# A nanobody against a Chromobacterium phage tail assembly protein

This site on a Chromobacterium phage tail assembly protein posed two chemical problems at once. A largely hydrophobic helix called for close packing, while the charged, proline-containing tail beyond it exposed backbone groups in need of hydrogen-bonding partners. All structures and outcomes described here were computed, and no affinity was measured.

Target sequence: MAVKEYQLSAPIEAHGETLTVLSLSQPTNRQVQEIGMLPYRVSDDGTPQPLPQWCARYIAKSASIPPSSVDQIALHDFNELCWAMVGFFMKPESKP

Starting nanobody: QVQLVESGGGSVQAGGSLRLSCAASGKTNWIFILGWFRQAPGKEREGVAALYVFFGYTYYADSVKGRFTVSLDNAKNTVYLQMNSLKPEDTALYYCAASQKFSNYAFAEYSYDYWGQGTQVTVSA

Co-folded model of the target and the binder:
Amino acid sequence: MAVKEYQLSAPIEAHGETLTVLSLSQPTNRQVQEIGMLPYRVSDDGTPQPLPQWCARYIAKSASIPPSSVDQIALHDFNELCWAMVGFFMKPESKP
Amino acid sequence: QVQLVESGGGSVQAGGSLRLSCAASGKTNWIFILGWFRQAPGKEREGVAALYVFFGYTYYADSVKGRFTVSLDNAKNTVYLQMNSLKPEDTALYYCAASQKFSNYAFAEYSYDYWGQGTQVTVSA
């Protein structure tokens, strides 16, 4: 499965180390079942919308960092990472 | 809010090349999809090329595959459309578009929240 690197705008502490880059793995089916909720909902117009509480759990699993480390992520990075978690669940096409 | 400004359009002979630029400004940190659309006279606007920024996916209309390349300069917040081997059929007004959300359909106009004013490309036989 693809691993994507995400450059943080500010460092965080995880596992006793300072991280400036997150290595994001695609969530596994087991991780999805363990969390019990998808990181998005579908709005009335059919577009996916992130659910931040659930996205945070996916970010922790995807980056292999504790939930407390996710709390340290700068807000604009966290927002972008939420959309990245949603993106792992999608298979985009050119046209409907 | 995101503002998009296209440039680089012009007139060129068939077989020639042009590079379109689209400078993005405003709240650009969260752009997930960058797209190029075009509208020829008397036709519906159509998707030409798209880039899913984080994931690196690229999509091209069949009519431009192998001739056009979309790319991004993150430092300048500028997306490019390199257009090679241009044909008269490529004559159109070219629009840059951006989405700050993930969408499943790269060439659906509803996938994009922000649009530029367009830049004209004219290809002579």

Residues are numbered sequentially along each chain, without an antibody numbering scheme. Every change was made in the nanobody, and each design was derived from, and compared with, the best design so far.

## 1. Y52V+F55D+Y59M

In CDR2, Y52 and Y59 rested on target P92, with Y59 also bonding to its backbone and touching E93. F55 covered target A84, G87 and F88. Predicted affinity decreased sharply, and no reliable pose emerged. Removing three rings and bringing a carboxylate to a nonpolar patch could each have contributed.

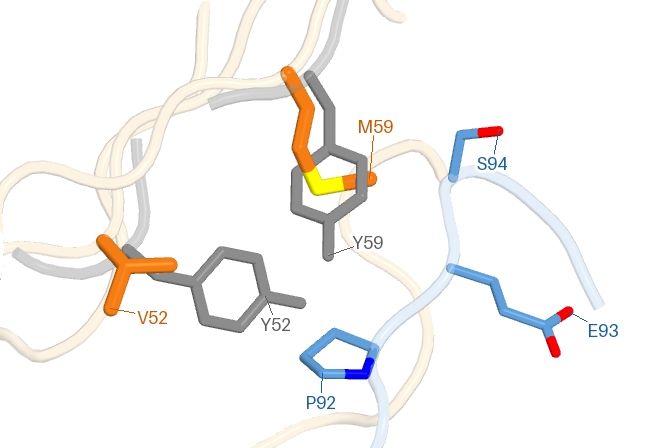
Y59M and Y52V on the earlier pose near target P92, E93 and S94, with old side chains gray, new ones orange and target residues blue. In every panel, a dashed line is a polar contact in that particular model; some don't hold up in repeat predictions, and the text doesn't count them.

## 2. F102Y

F102 of CDR3 lay against target W83, G87, M90 and P92. Adding a hydroxyl was predicted to weaken binding greatly, leaving the pose uncertain. This hydrophobic setting may have accommodated a polar group poorly.

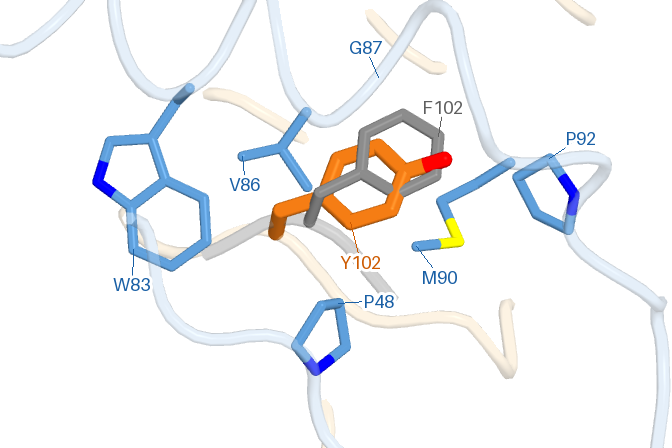
F102Y among target W83, G87, M90 and P92.

## 3. N29F

N29 of CDR1 only grazed target H76 and E80. The design ranked about level with the start and was not retained. F29 merely brushed E80, probably too peripheral to help, and binder F54 lost contact with target Y6.

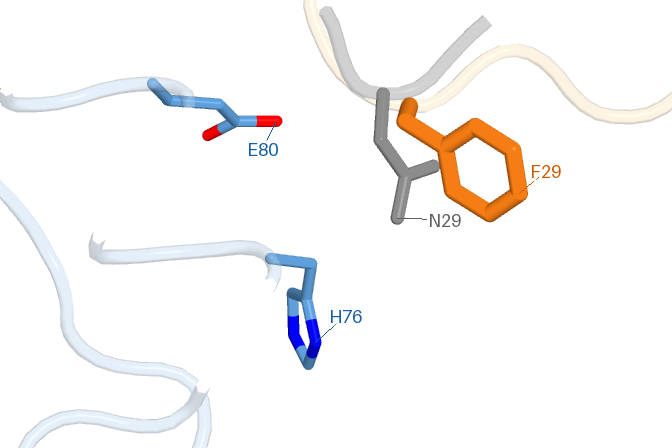
N29F beside target H76 and E80.

## 4. W30G+F54R+Y105H

W30 had contacted target H76, N79 and E80; F54 had met K4, Y6, L24 and A84; and Y105 had lain along E93, K95 and P96. The design ranked far lower, without a dependable pose. Three aromatic contacts were altered together, so no single cause could be assigned.

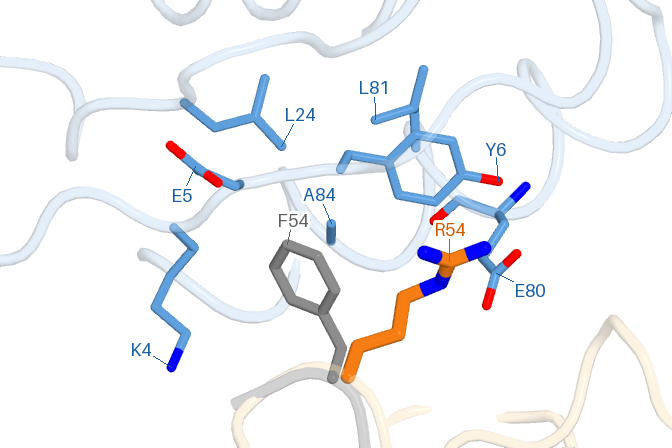
F54R on the earlier pose near target K4, Y6, L24 and A84.

## 5. F54H

Here only F54, nestled against target K4, Y6, L24 and A84, was replaced. Histidine was predicted to impair binding severely and gave no convincing pose. The starting arrangement may have relied on a nonpolar ring at this spot.

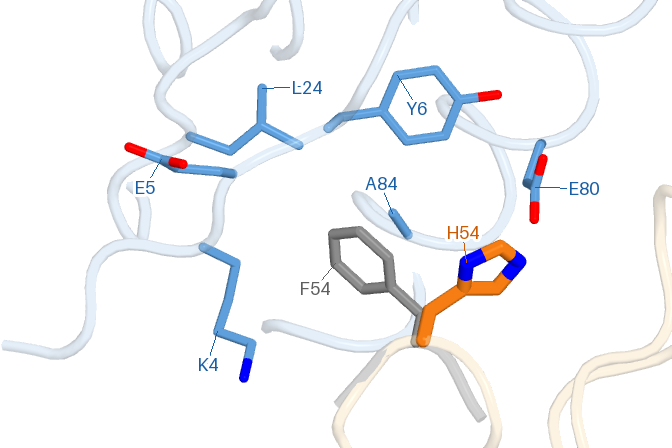
F54H on the earlier pose near target K4, Y6, L24 and A84.

## 6. F55V+Y59A+F107W

F55 covered the target helix, Y59 held P92 and E93, and F107 touched S94 and bonded to its backbone. Predicted affinity fell steeply, and the nanobody could not be placed reliably. Lost CDR2 packing or the bulkier tryptophan might have been responsible.

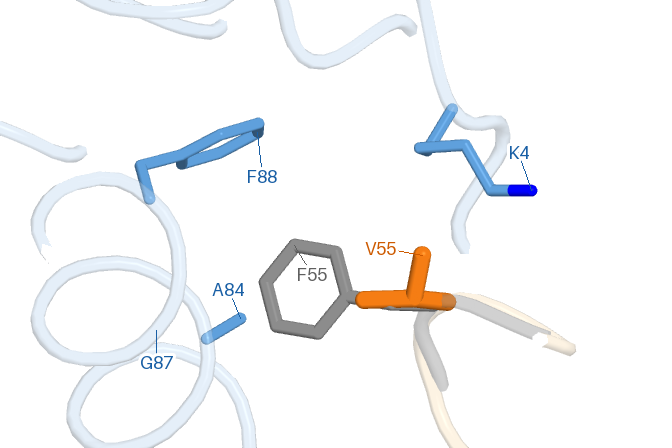
F55V on the earlier pose near target A84, G87 and F88.

## 7. W30S+Y57S+A106P

W30 lay on target H76, N79 and E80, Y57 met P92, and A106 formed backbone hydrogen bonds with E93 and S94. The combination was expected to reduce affinity greatly and yielded no trustworthy pose. Two rings were lost, and proline, lacking an amide hydrogen, may have disrupted the backbone pairing.

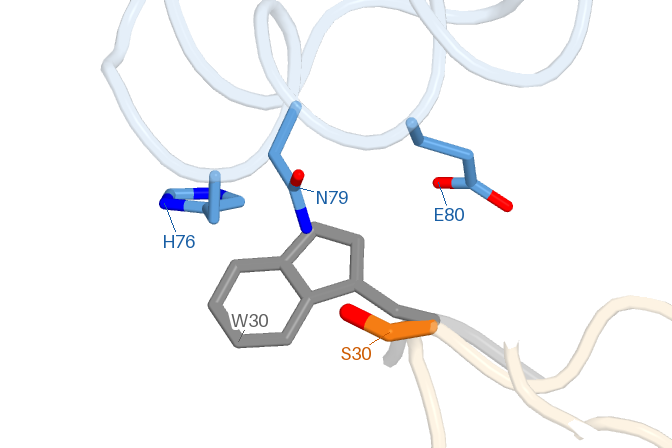
W30S on the earlier pose near target H76, N79 and E80.

## 8. Y52L+F54G+Y110G

Y52 rested on target P92, F54 occupied the patch around Y6 and L24, and Y110 skimmed P96. The design ranked lower. In a different pose, L52 grazed target W83 and G87, G54 grazed E80 and W83, and G110 made no lasting contact. The smaller residues apparently could not sustain the original fit.

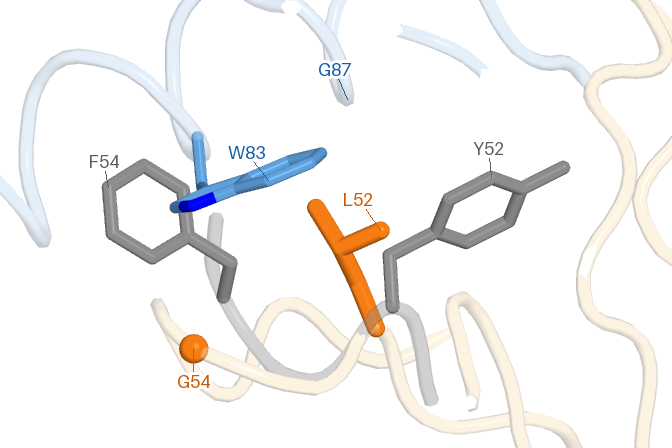
F54G and Y52L near target W83 and G87, with the old binder laid onto the new pose.

## 9. F107V

F107 lay against target S94 and paired with its backbone. Valine was predicted to weaken binding markedly, with no well-defined pose. Although it retained the same backbone groups, the ring may have been needed for packing or for shaping the loop.

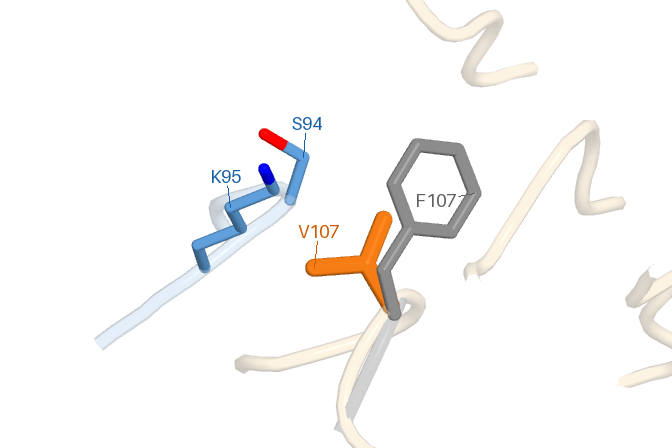
F107V on the earlier pose near target S94 and K95.

## 10. T58E+N104R+A106Y

T58 had no lasting target contact. N104 touched target M90 and paired with the E93 backbone, while A106 paired with E93 and S94. Predicted affinity increased greatly, making this the best design so far.

R104 kept its backbone bond and added a salt bridge to E93, Y106 spread over P92, E93 and S94, and E58 stayed free. Binder F107 gained target K95, although Y59 lost its hydrogen bond and E93 contact, and F102 left P92. A firmer grip on the tail plausibly outweighed these losses.

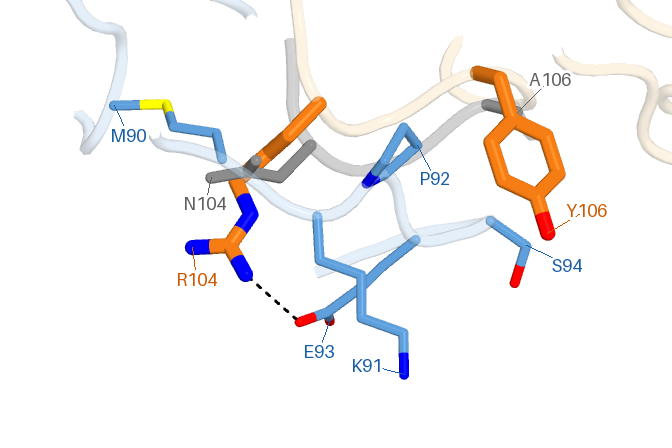
N104R and A106Y along target M90 to S94.

## 11. F102Y

In this background, F102 contacted target W83, G87 and M90. Tyrosine was expected to reduce affinity and was not kept. It preserved those contacts and added a hydrogen bond to the M90 backbone, which perhaps did not repay the cost of stripping water from the hydroxyl.

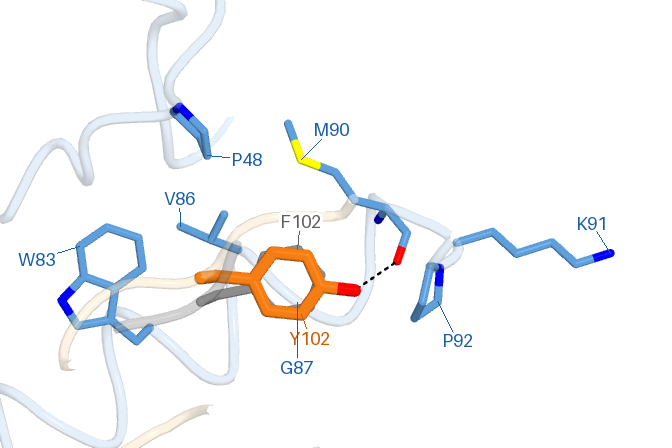
F102Y near target W83, G87 and M90.

## 12. F54K

F54 now lay against target K4, Y6, L24, A84 and F88. Lysine was predicted to improve binding, and this became the best design so far.

The pose shifted, bringing K54 and binder F55 onto target W83. F55 left A84 and F88, while binder F32 exchanged A84 for T47 and P48. With the tail contacts of design 10 in place, the nanobody may have been free to abandon the old patch, an option that earlier replacements at position 54 perhaps lacked.

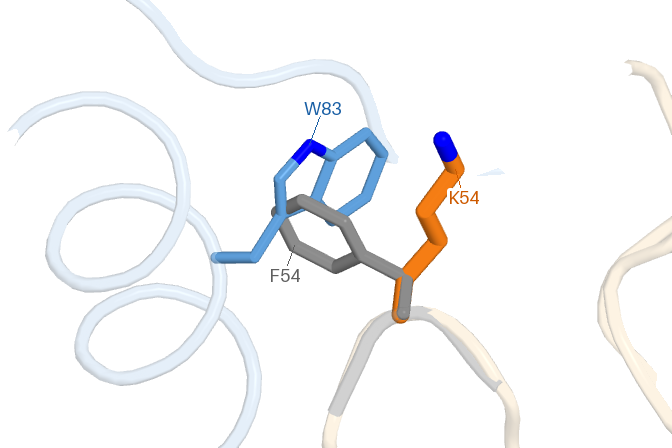
F54K beside target W83, with the old binder laid onto the new pose.

## 13. R104Y+Y105M+Y106S

R104 bonded to the backbones of target K91 and E93, touched P92 and formed the E93 salt bridge. Y105 and Y106 together covered P92 to P96. The design ranked far lower.

Y104 met M90 and K91 but lacked the salt bridge, M105 lost K95, and S106 kept only a hydrogen bond to the E93 backbone. Binder F107 lost its S94 bond and K95 contact. New contacts from Y57 and Y59 apparently could not offset the loosened tail.

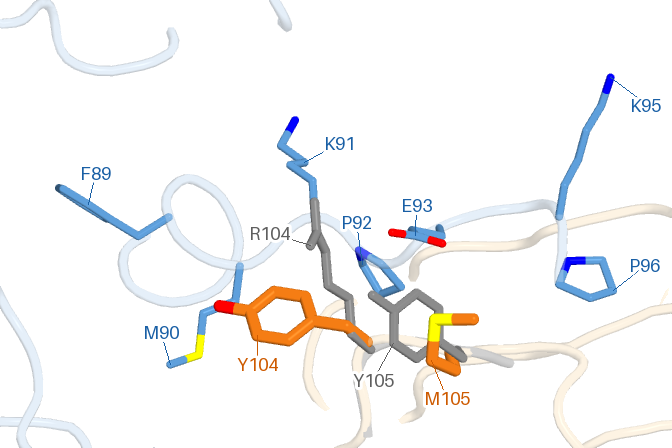
R104Y and Y105M along target M90 to P96.

## 14. Y106M

Y106 covered target P92, E93 and S94, with backbone bonds to the latter two. Predicted affinity dropped sharply, and no credible pose remained. A flexible hydrophobic chain seemed a poor substitute for the broad tyrosine ring.

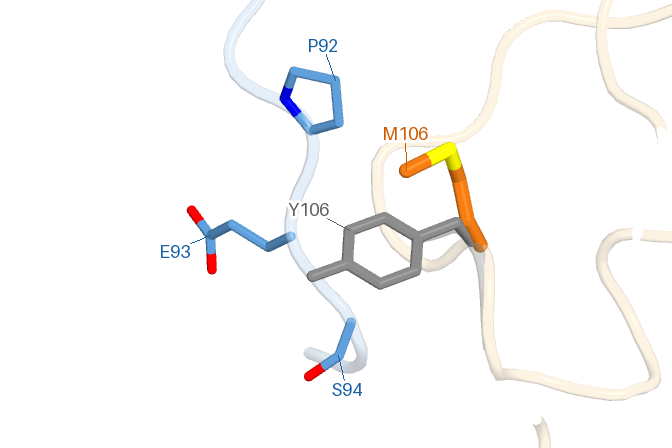
Y106M on the earlier pose near target P92, E93 and S94.

## 15. Y110E

Y110 made only glancing contact with target P96. Predicted affinity was essentially unchanged, and the change was not adopted. E110 found no steady partner, consistent with a position at the margin of the interface.

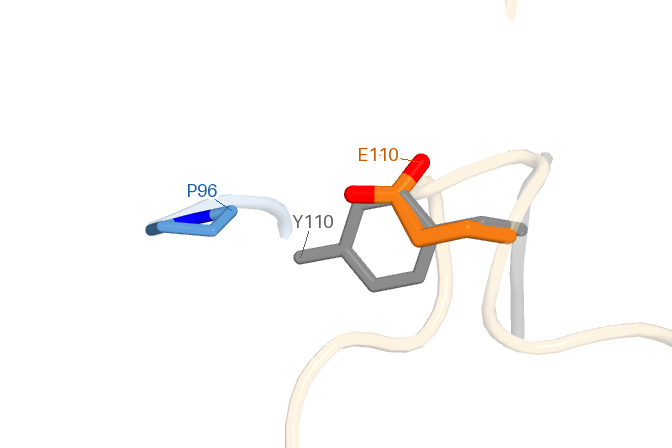
Y110E near target P96.

## 16. E109P

E109 of CDR3 had no persistent target contact. Proline left the ranking about the same and was not carried forward. It also stayed clear of the target, and a backbone bond from binder F55 to target K4 disappeared at little apparent cost.

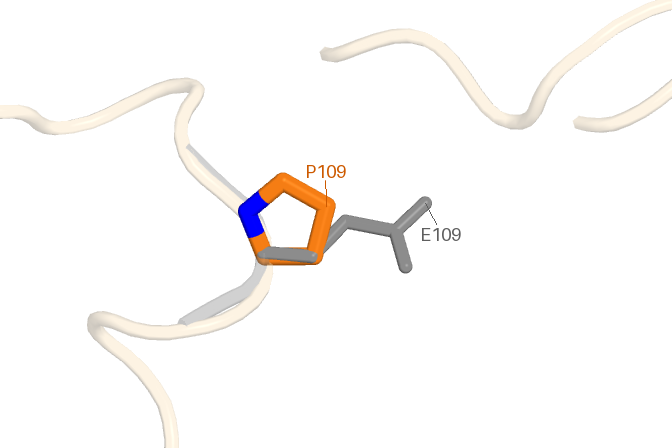
E109P, with no target residue close enough to be drawn.

## 17. S99T+Q100L+F102Y

S99 and Q100 made no steady target contacts. Since the pose shift, F102 had lain on target T47, P48 and M90, its backbone bonded to T47. The combination was predicted to strengthen binding and became the best design so far.

Y102 kept the same contacts, T99 and L100 gained none, and binder Y57 and R104 lost contact with target P92. The contacts therefore did not explain the gain. The new surroundings may have tolerated the hydroxyl better than in designs 2 and 11, or the other changes may have steadied the loop.

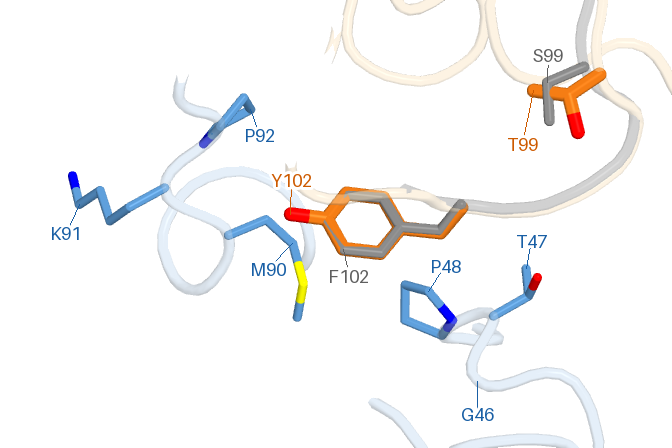
F102Y and S99T near target T47, P48 and M90.

## 18. R104N

R104 bonded to the backbones of target K91 and E93 and formed a salt bridge with E93. Restoring asparagine had little effect on predicted affinity, so arginine was retained. N104 kept both hydrogen bonds without the salt bridge, suggesting that the bonds mattered more than the charge.

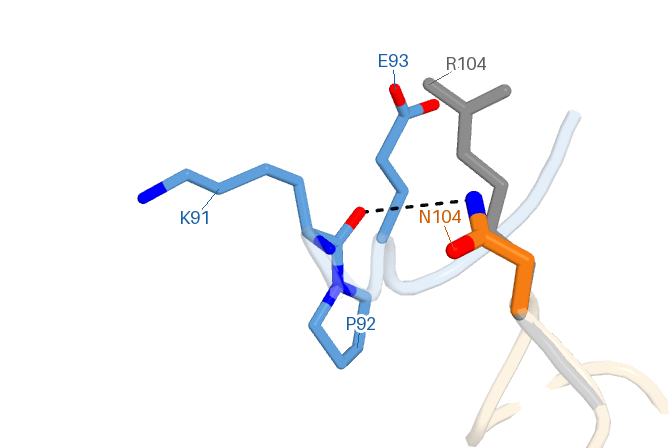
R104N beside target K91, P92 and E93.

## The final design and what the target favors

Design 17 was the best overall, carrying F54K+T58E+S99T+Q100L+F102Y+N104R+A106Y. It ranked far above the start, and its interface was predicted with confidence.

Final nanobody: QVQLVESGGGSVQAGGSLRLSCAASGKTNWIFILGWFRQAPGKEREGVAALYVKFGYEYYADSVKGRFTVSLDNAKNTVYLQMNSLKPEDTALYYCAATLKYSRYYFAEYSYDYWGQGTQVTVSA

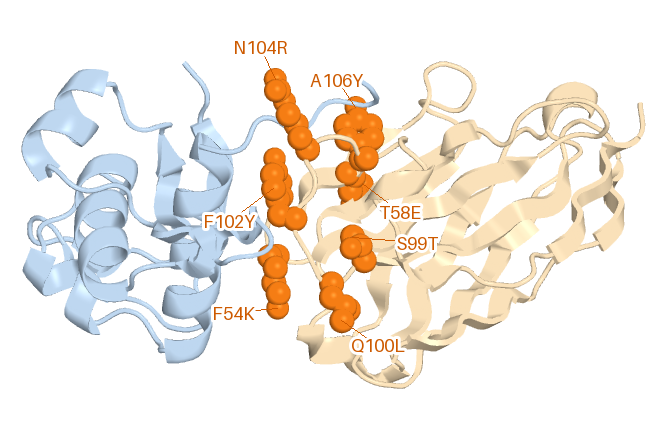
The final complex, with the target pale blue, the binder pale orange and side chains that differ from the start shown as orange spheres.

The predictions favored a CDR3 that paired with the backbone of the target's tail, K91 to S94, through binder positions 104, 106 and 107, and covered the tail with aromatic rings at 105 to 107. Single changes supported tyrosine over methionine at 106 and phenylalanine over valine at 107, whereas 104 accepted arginine or asparagine.

Elsewhere, binder F32 and Y102 covered target T47 and P48, F55 covered W83, V86, G87 and M90, Y57 bonded to G87, and Y52 and Y59 rested on P92. Lysine at 54 was favored once the tail contacts had been extended, while tyrosine at 102 succeeded only in the shifted pose and alongside other changes.

The predictions argued against removing several interface rings at once, and against adding a hydroxyl at 102 while it faced target W83 and G87. The changes tried at peripheral positions 29, 109 and 110 offered no predicted benefit.